Target, a cupin domain-containing protein: MTGDRFDRVNINDAVRSPTCAHGGFGTIEFARLLDHDDVDGECNFVDLAVVPPGASIGRHRHGPDEEEYYLVLDGSGTMRRDGVEFRVRAGDLIRNAPRGEHALDNDGDTPIRLFVFEVRVTPAAAAQ

Starting binder, a 112-residue nanobody: EVQLVESGGGLVQAGGSLRLSCVASGIIISDHTMAWYRQPPGNERDWVATIYGDGTDYADSVKGRFTVSRDNAKNTLYLQMNSLEPEDTATYYCWDHFKFIWGQGTLVTVSS

The two are predicted to dock like this:
């Protein structure tokens, strides 16, 4: 599918679907805001993810050309990234580096709302 | 409509082999990060294998026995499963990281 670019969208109006994210616990509410095929540039996707209490984005590893960012819009939880565990909260901007491994658990009692996007890293940088 | 459709599952004796296929339609998968997961009866989905643009990665429990690969001309992801064990019994799912979608799954039953 081509040509489904948007000039403006309010992420609160996006239709979310239950999804098992990377084999994590439970399901998250997922909305693809900008699809890989709709981008002329280096962006792979732009998403909204809502992680309910007790659910998770499962542990997964990125490829050498995949750089991902999480912006925590609301809520708090525990992130595990490359063997390091840390808390996240609203306002945190988190870089998930190429070749990195990460997971996010909602171990609290309110939903975590994430704005997620991934950009493509030039393969020559990976070869350095 | 974007779809991932798995096939190739079935009943196999321990020690046997199967090759699973995941045919993509509505998208081109050649440069996508894609993965196989499996869901044993009554359990959560477990990661099995991932294919990147320039490599692969495997869960420890399947290293040396399973191989993930891709045929770009057929827009198809494969999982070759050798030396199957009863513990490999599960529904196997194809996952596209970029599209954030699952296939419907294919059942593999390994009998002793």
């Amino acid at each position: 599918m081509t040509g489904d670019r948007f000039d403006r969208v309010n992420i609160n109006d996006a239709v979310r679907s239950p999804t098992c994210a990377h084999g994590g616990f439970g399901t998250i509410e997922f909305a693809r805001l900008l699809d890989h095929d709709d981008v002329d540039g280096e962006c792979n996707f732009v998403d909204l993810a809502v992680v309910p209490p007790g659910a998770s984005i499962g542990r997964h590893r990125h490829g050498p050309d995949e750089e991902e960012y999480y912006l925590v819009l609301d809520g708090s939880g525990t992130m595990r990234r490359d063997g390091v565990e840390f808390r996240v909260r609203a306002g945190d901007l988190i870089r998930n580096a190429p070749r990195g491994e990460h997971a996010l658990d909602n171990d609290g009692d309110t939903p975590i709302r994430l704005f997620v996007f991934e950009v493509r890293v030039t393969p020559a940088a990976a070869a350095q | 409509e974007v779809q991932l459709v798995e096939s190739g599952g079935g009943l196999v004796q321990a020690g046997g082999s199967l090759r699973l296929s995941c045919v993509a339609s509505g998208i081109i998968i050649s440069d996508h990060t894609m993965a196989w997961y499996r869901q044993p009866p009554g359990n959560e989905r477990d990661w099995v294998a991932t294919i990147y643009g320039d490599g692969t990665d495997y869960a420890d429990s399947v290293k040396g026995r399973f191989t993930v690969s891709r045929d770009n001309a057929k827009n198809t992801l494969y999982l070759q499963m050798n030396s199957l064990e009863p513990e490999d019994t599960a529904t196997y799912y194809c996952w596209d990281h970029f599209k954030f979608i699952w296939g419907q799954g294919t059942l593999v039953t390994v009998s002793s």

The site combines strands and loops of the target: a stretch from T19 to R32, the acidic pair D35 and D37, N44 and F45, and a segment from R59 to E66. The binder's CDR3 supplies much of the interface, while CDR1 and CDR2 meet the segment around target H62 and E66, and framework residues rest against target C20, H22, G23 and F25. Numbering runs sequentially along each chain, without an antibody scheme.

Every structure and binding outcome here is computed, and none is measured. Each variant is compared with the parent sequence, the best design so far.

The first variant combines T to G at position 33 with D to H at position 54. In the parent, T33 of CDR1 hydrogen-bonds to target E66, and D54 of CDR2 grazes target P64. Under these substitutions, predicted affinity moves sharply downward. No reliable binding geometry emerges. Glycine lacks the threonine hydroxyl, a plausible cost, but the two changes cannot be separated.

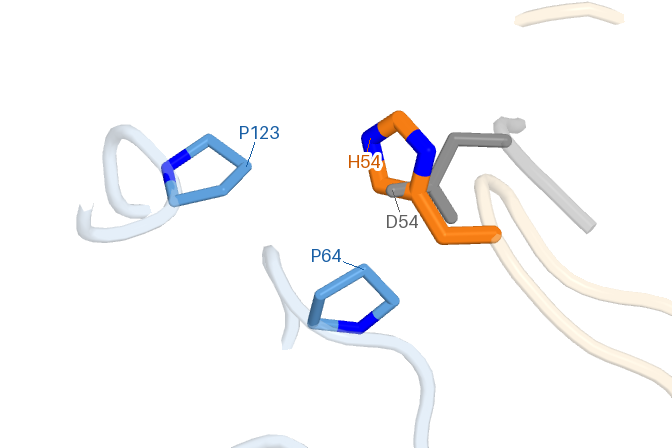
D to H at position 54 near target P64 and P123, with the old side chain gray, the new one orange and target residues blue. Each close-up shows one of several predicted models, with close polar atoms joined by dashes; a bond that most other predictions lack is treated as absent in the text.

Y to N at position 52 replaces a CDR2 tyrosine that lies along target R61 to P64 and hydrogen-bonds to the R61 backbone. The prediction: a worse binder. Its placement becomes uncertain, perhaps because asparagine is too short to cover this surface and reach the backbone.

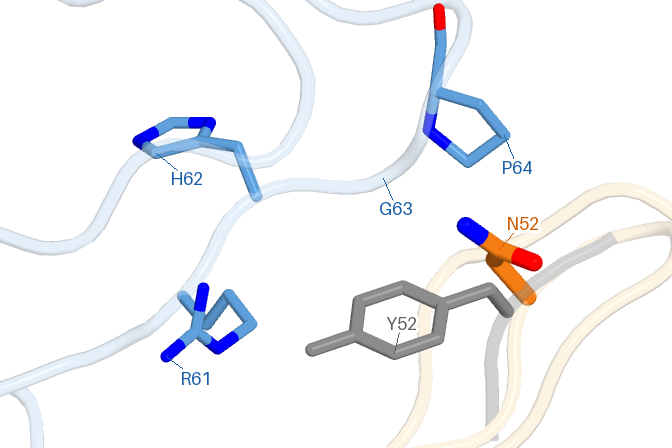
Y to N at position 52, with target R61, H62, G63 and P64.

In CDR3, H to K at position 97 comes with F to I at position 98. H97 touches target H22 and F45 and hydrogen-bonds to E118, while F98 rests against target H36 and N44. The modelled interface is about as stable as before, and the parent stays. K97 forms salt bridges with target E66 and E118 and a hydrogen bond to H62. I98 keeps a backbone hydrogen bond to target R32 but loses the ring's packing, so gains and losses may cancel.

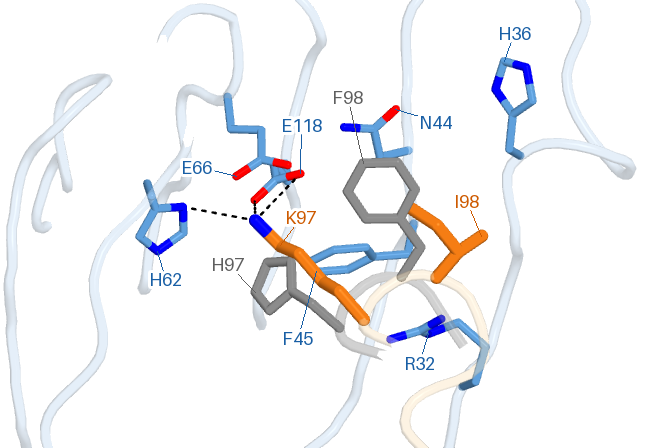
H to K at position 97 and F to I at position 98, with target R32, H36, N44, H62, E66 and E118.

I to T at position 28 is paired with F to L at position 98. Binder I28, in CDR1, has no steady partner, whereas F98 contacts target R32, H36 and N44. With both substitutions, the complex is predicted to form far more readily, and this variant becomes the parent sequence. L98 retains the same contacts. Elsewhere, binder D54 gains a salt bridge to target R99, H97 settles against target E66 and E118, and both H97 and F100 leave target H22. A smaller side chain at 98 may let the binder reseat, although neither substitution is tested alone.

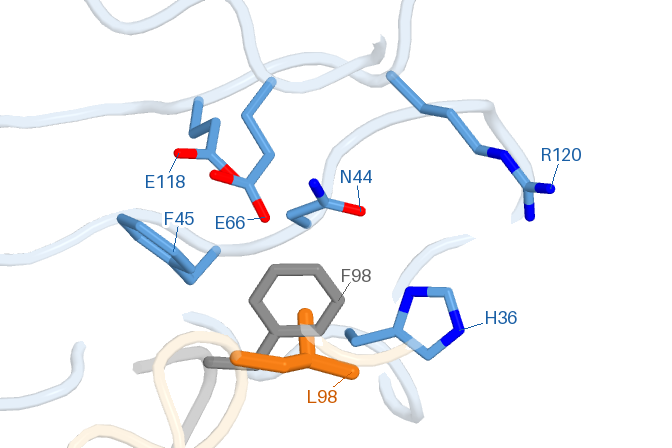
F to L at position 98, with target H36, N44, F45, E66, E118 and R120.

D to G at position 54 removes the side chain that now touches target P64 and pairs with target R99. The computed effect on binding: strongly unfavorable. G54 makes no lasting contact, and binder Y52 loses its packing against target H62. The missing charge pair is a likely cause, possibly along with a looser CDR2.

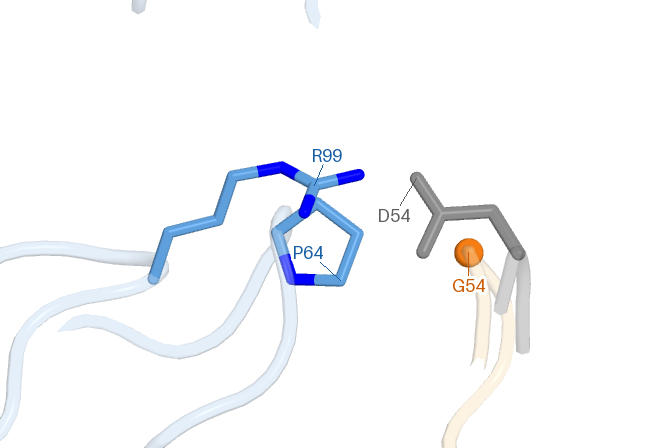
D to G at position 54, with target P64 and R99.

D to S at position 54 puts a small, neutral hydroxyl group in place of the same partner of target P64 and R99. Following this substitution, the modelled complex shows impaired binding. S54 holds neither contact, and binder H97 loses packing against target E66, although K99 gains target H36 and F100 gains target I28. Polarity alone apparently cannot replace the carboxylate.

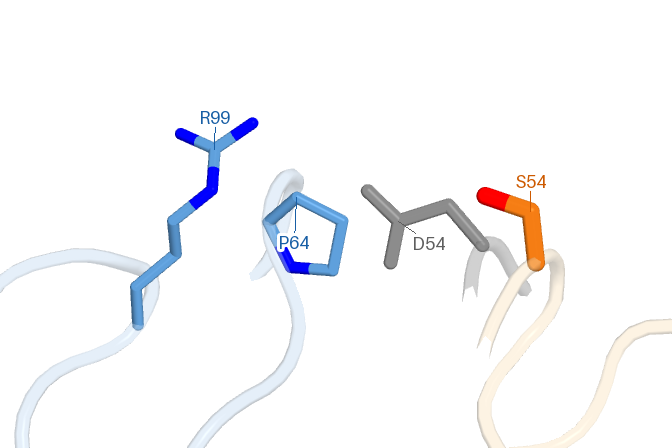
D to S at position 54, with target P64 and R99.

T to H at position 33 and D to W at position 54 alter the hydrogen-bond partner of target E66 and the salt-bridge partner of target R99. Under this pair, computed affinity falls steeply. H33 still bonds to E66, and W54 lies against target P64, but the salt bridge is gone. That loss fits the other substitutions at 54, though histidine may contribute.

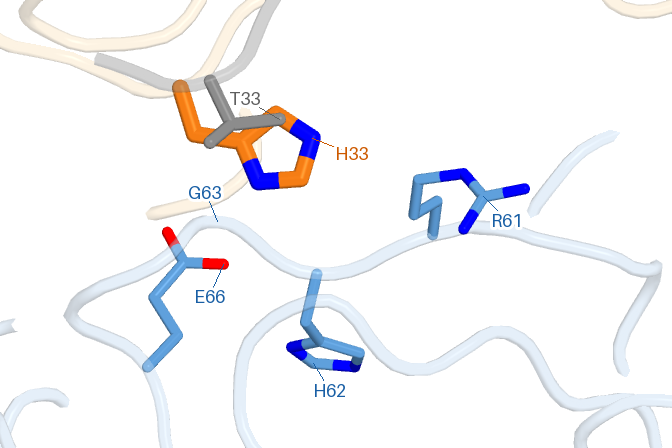
T to H at position 33, with target R61, H62, G63 and E66.

Y to K at position 52 accompanies L to G at position 98. Y52 covers target H62, G63 and P64, and the L98 side chain meets target H36 and N44. The prediction: a much worse binder. No dependable arrangement is found, plausibly because packing is removed from two loops at once.

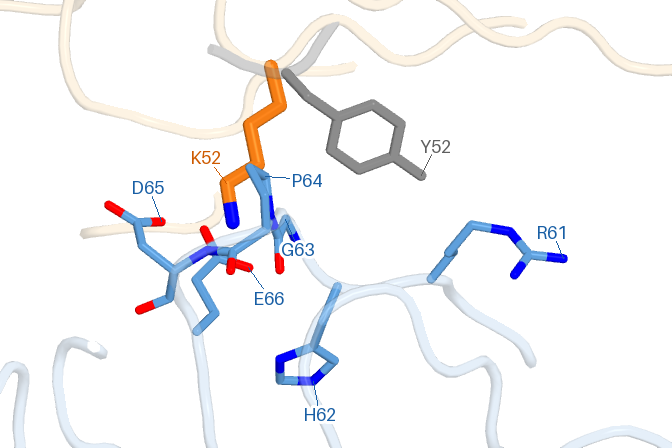
Y to K at position 52, overlaid on the parent's pose, with target R61 to E66.

The next variant carries H to N at position 97 and L to F at position 98. H97 hydrogen-bonds to target E66 and E118, and L98 sits against target H36 and N44. The predicted interface is far less stable, and its contacts cannot be trusted. Asparagine may fill the space poorly, or the restored ring may undo the earlier reseating.

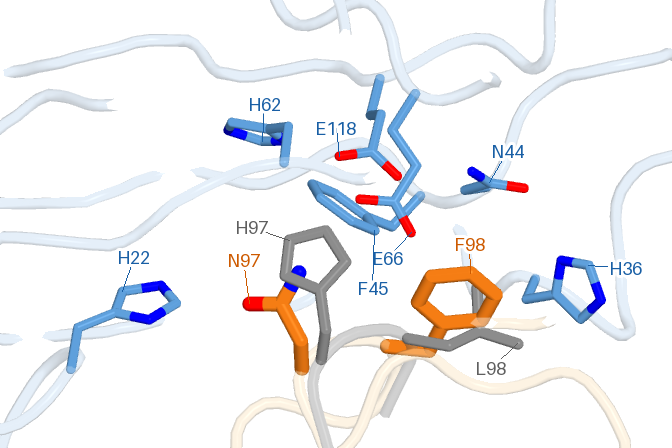
H to N at position 97 and L to F at position 98, with target H22, H36, N44, F45, E66 and E118.

H to K at position 97 is now combined with F to V at position 100. H97 engages the two target glutamates, and F100 rests on target T19, A21 and F30. If the binder takes both changes, its complex is expected to form far less readily. It has no well-defined placement. Valine offers less nonpolar surface than phenylalanine, but the lysine could also be responsible.

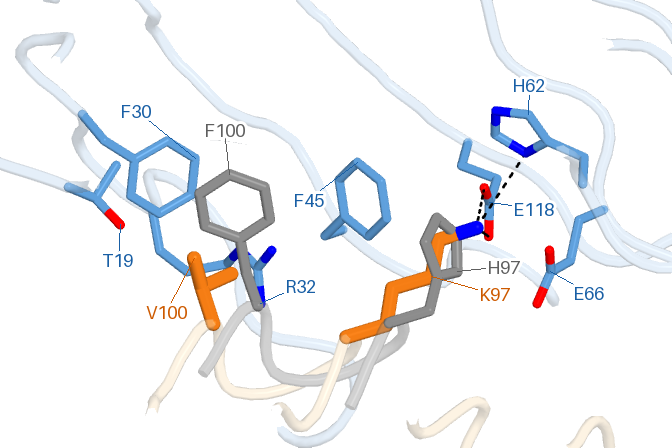
H to K at position 97 and F to V at position 100, with target T19, F30, F45, H62, E66 and E118.

H to K at position 97, on its own, changes only the residue bonded to target E66 and E118. The predicted effect: strongly unfavorable. Yet K97 forms salt bridges with both glutamates, bonds to target H62 and touches F45, while binder W102 loses packing against target C20. These contacts do not readily explain so large a drop. Stripping water from a charged group may cost more than the bridges return, a cost perhaps masked in the earlier pairing with I98 on a different parent.

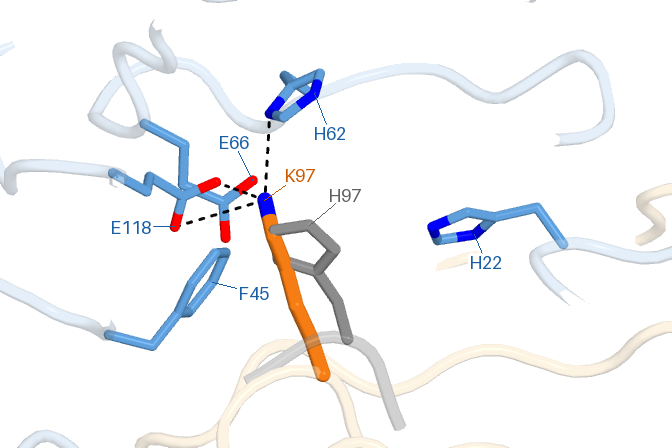
H to K at position 97, with target H22, F45, H62, E66 and E118.

H to M at position 97 exchanges the same hydrogen bonds to target E66 and E118 for a flexible, nonpolar side chain. Following this substitution, the complex shows improved predicted binding, and the variant becomes the parent sequence. M97 nestles among target H22, H60 and H62. Binder Y37 and W95 gain hydrogen bonds to target H22, and L98 reaches target F45. Methionine probably adapts to the histidine cluster without burying a charge or an amide.

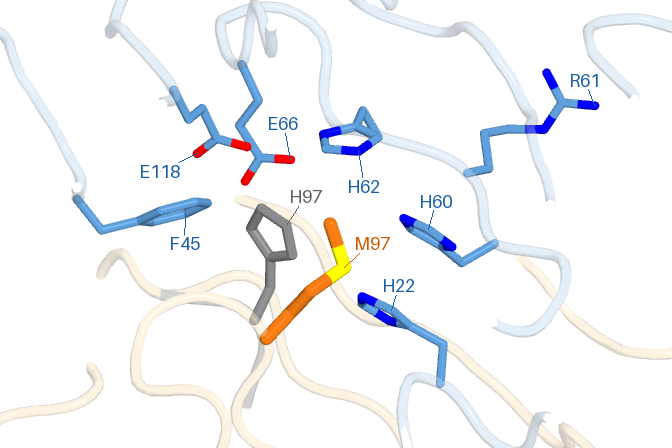
H to M at position 97, with target H22, F45, H60, H62, E66 and E118.

L to F at position 98 comes with F to Y at position 100. The L98 side chain now touches target N44 and F45, and F100 sits among target T19, A21, H22, I28 and F30. Under these substitutions, predicted affinity moves far downward. The binding geometry is unresolved, and either larger side chain could crowd its neighbors.

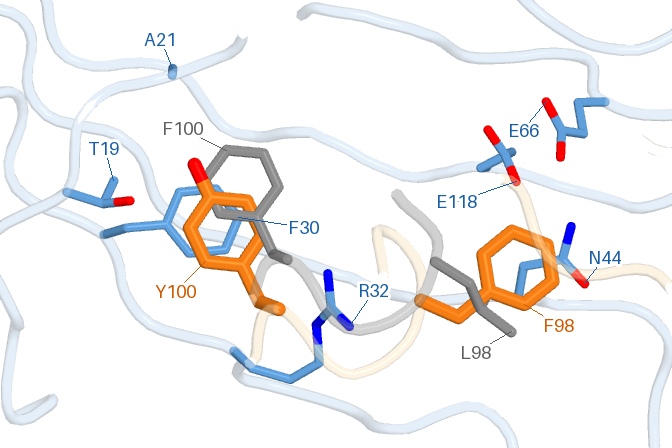
L to F at position 98 and F to Y at position 100, with target T19, A21, F30, R32 and N44.

Y to F at position 52 and F to W at position 100 keep both positions aromatic. Y52 bonds to the backbone of target R61, and F100 occupies the patch around target F30. The computed result: a far worse binder. With no credible pose to inspect, the missing hydroxyl and the bulkier ring both remain possible causes.

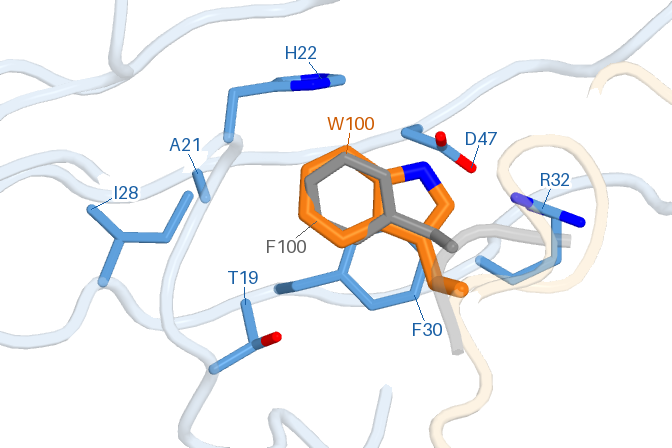
F to W at position 100, with target T19, A21, H22, I28, F30, R32 and D47.

F to S at position 100 changes only the ring that contacts target T19, A21, H22, I28 and F30. The interface afterward is predicted to be much less stable. The binder finds no convincing placement, probably because a small polar residue leaves this largely nonpolar patch unfilled.

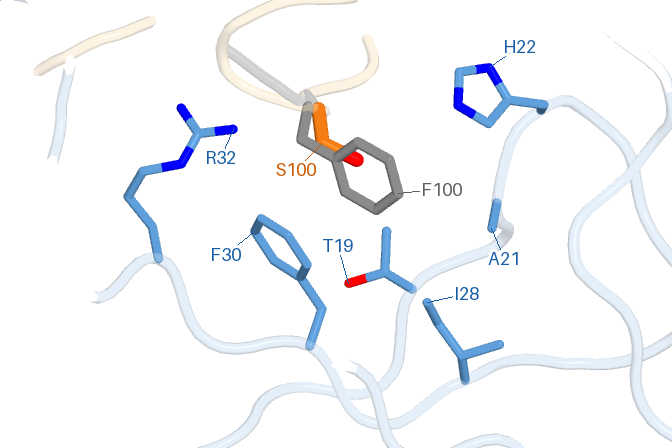
F to S at position 100, overlaid on the parent's pose, with target T19, A21, H22, I28, F30 and R32.

T to Y at position 33 replaces the short side chain that hydrogen-bonds to target E66. With this substitution, the complex is expected to form much less readily. No clear docking results. Tyrosine also has a hydroxyl, but carries it on a long ring that probably does not fit here.

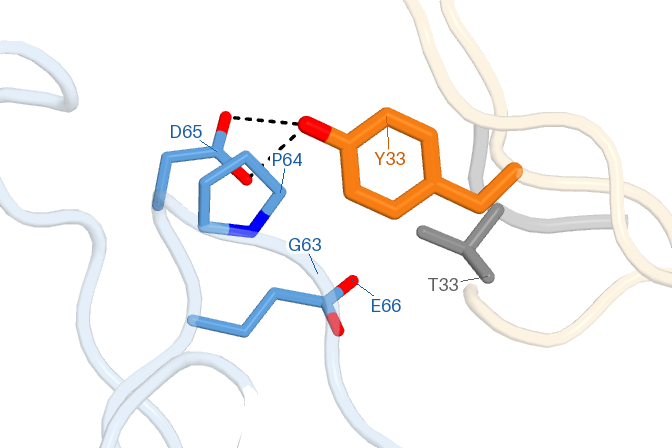
T to Y at position 33, with target G63, P64, D65 and E66.

D to W at position 31 is paired with K to G at position 99. D31, in CDR1, only brushes target R120, while binder K99 forms salt bridges with target D35 and D37. The modelled effect: strongly unfavorable. W31 finds target H36, but G99 merely skims target R32. Losing the bridges is a likely cause, though the tryptophan's share is unknown.

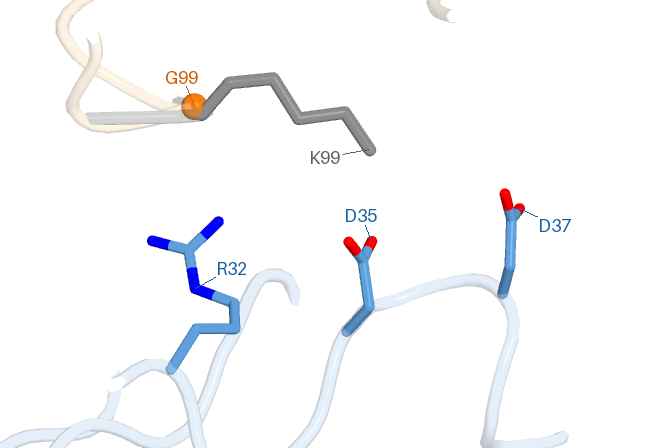
K to G at position 99, with target R32, D35 and D37.

Y to K at position 52 and F to N at position 100 replace the rings that meet target R61 to G63 and the target F30 patch, respectively. Following both changes, the complex shows severely impaired predicted binding. Its arrangement is uncertain, consistent with the earlier single replacements of either ring by a polar residue.

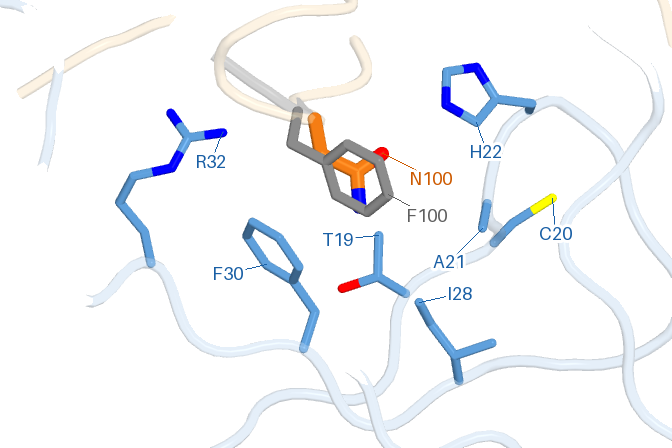
F to N at position 100, overlaid on the parent's pose, with target T19 to H22, I28, F30 and R32.

K to Q at position 99 accompanies F to W at position 100. Binder K99 pairs with target D35 and D37, and F100 fills the patch around target F30. Under these substitutions, computed affinity drops sharply. No contacts can be assigned with confidence. Glutamine cannot form salt bridges and tryptophan may be too large, so either could account for the result.

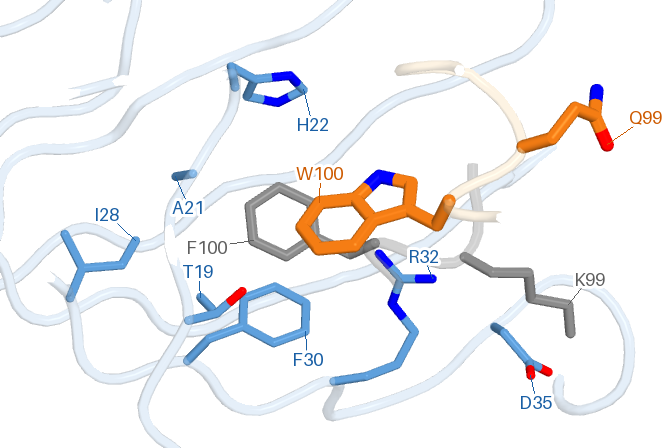
K to Q at position 99 and F to W at position 100, with target T19, A21, H22, I28, F30, R32 and D35.

The best design carries I to T at position 28, H to M at position 97 and F to L at position 98. It has a confidently modelled interface and is predicted to bind far better than the start.

Final sequence: EVQLVESGGGLVQAGGSLRLSCVASGITISDHTMAWYRQPPGNERDWVATIYGDGTDYADSVKGRFTVSRDNAKNTLYLQMNSLEPEDTATYYCWDMLKFIWGQGTLVTVSS

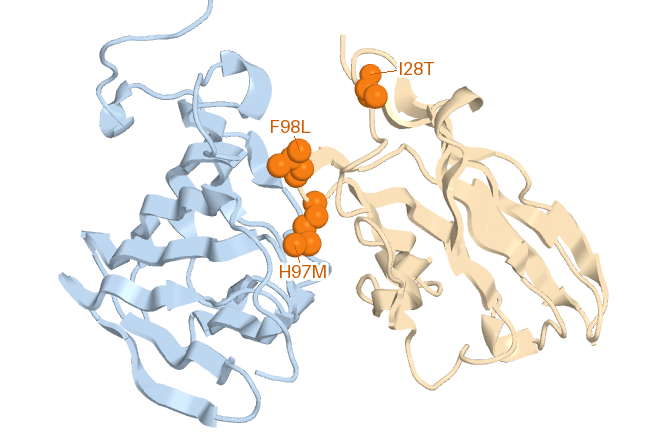
The whole final complex, with the target pale blue, the binder pale orange and side chains that differ from the start as orange spheres.

Against this target, the predictions favor a CDR3 with closely fitted nonpolar side chains and a well-placed positive charge. Methionine suits position 97, among target H22, H60 and H62, where lysine brings no gain despite its salt bridges. Leucine at 98, favored together with T28, meets target N44 and F45 while its backbone bonds to R32. Lysine at 99 complements target D35 and D37, and phenylalanine at 100 covers the patch around target I28 and F30.

Outside CDR3, the predictions favor a small hydrogen-bonding threonine at 33 for target E66 and tyrosine at 52 along target R61 to G63. They also favor aspartate at 54, although its bridge to target R99 is not among the final design's steady contacts. Binder Y37, E44, W95 and W102 contact the target's C20 to F25 loop but are never varied. The changes to avoid, on these predictions, are small polar residues at 52 or 100, a bulky ring at 33 and loss of the charge at 54. Larger rings at 100 and a neutral residue at 99 also look unfavorable, though that evidence comes only from paired substitutions.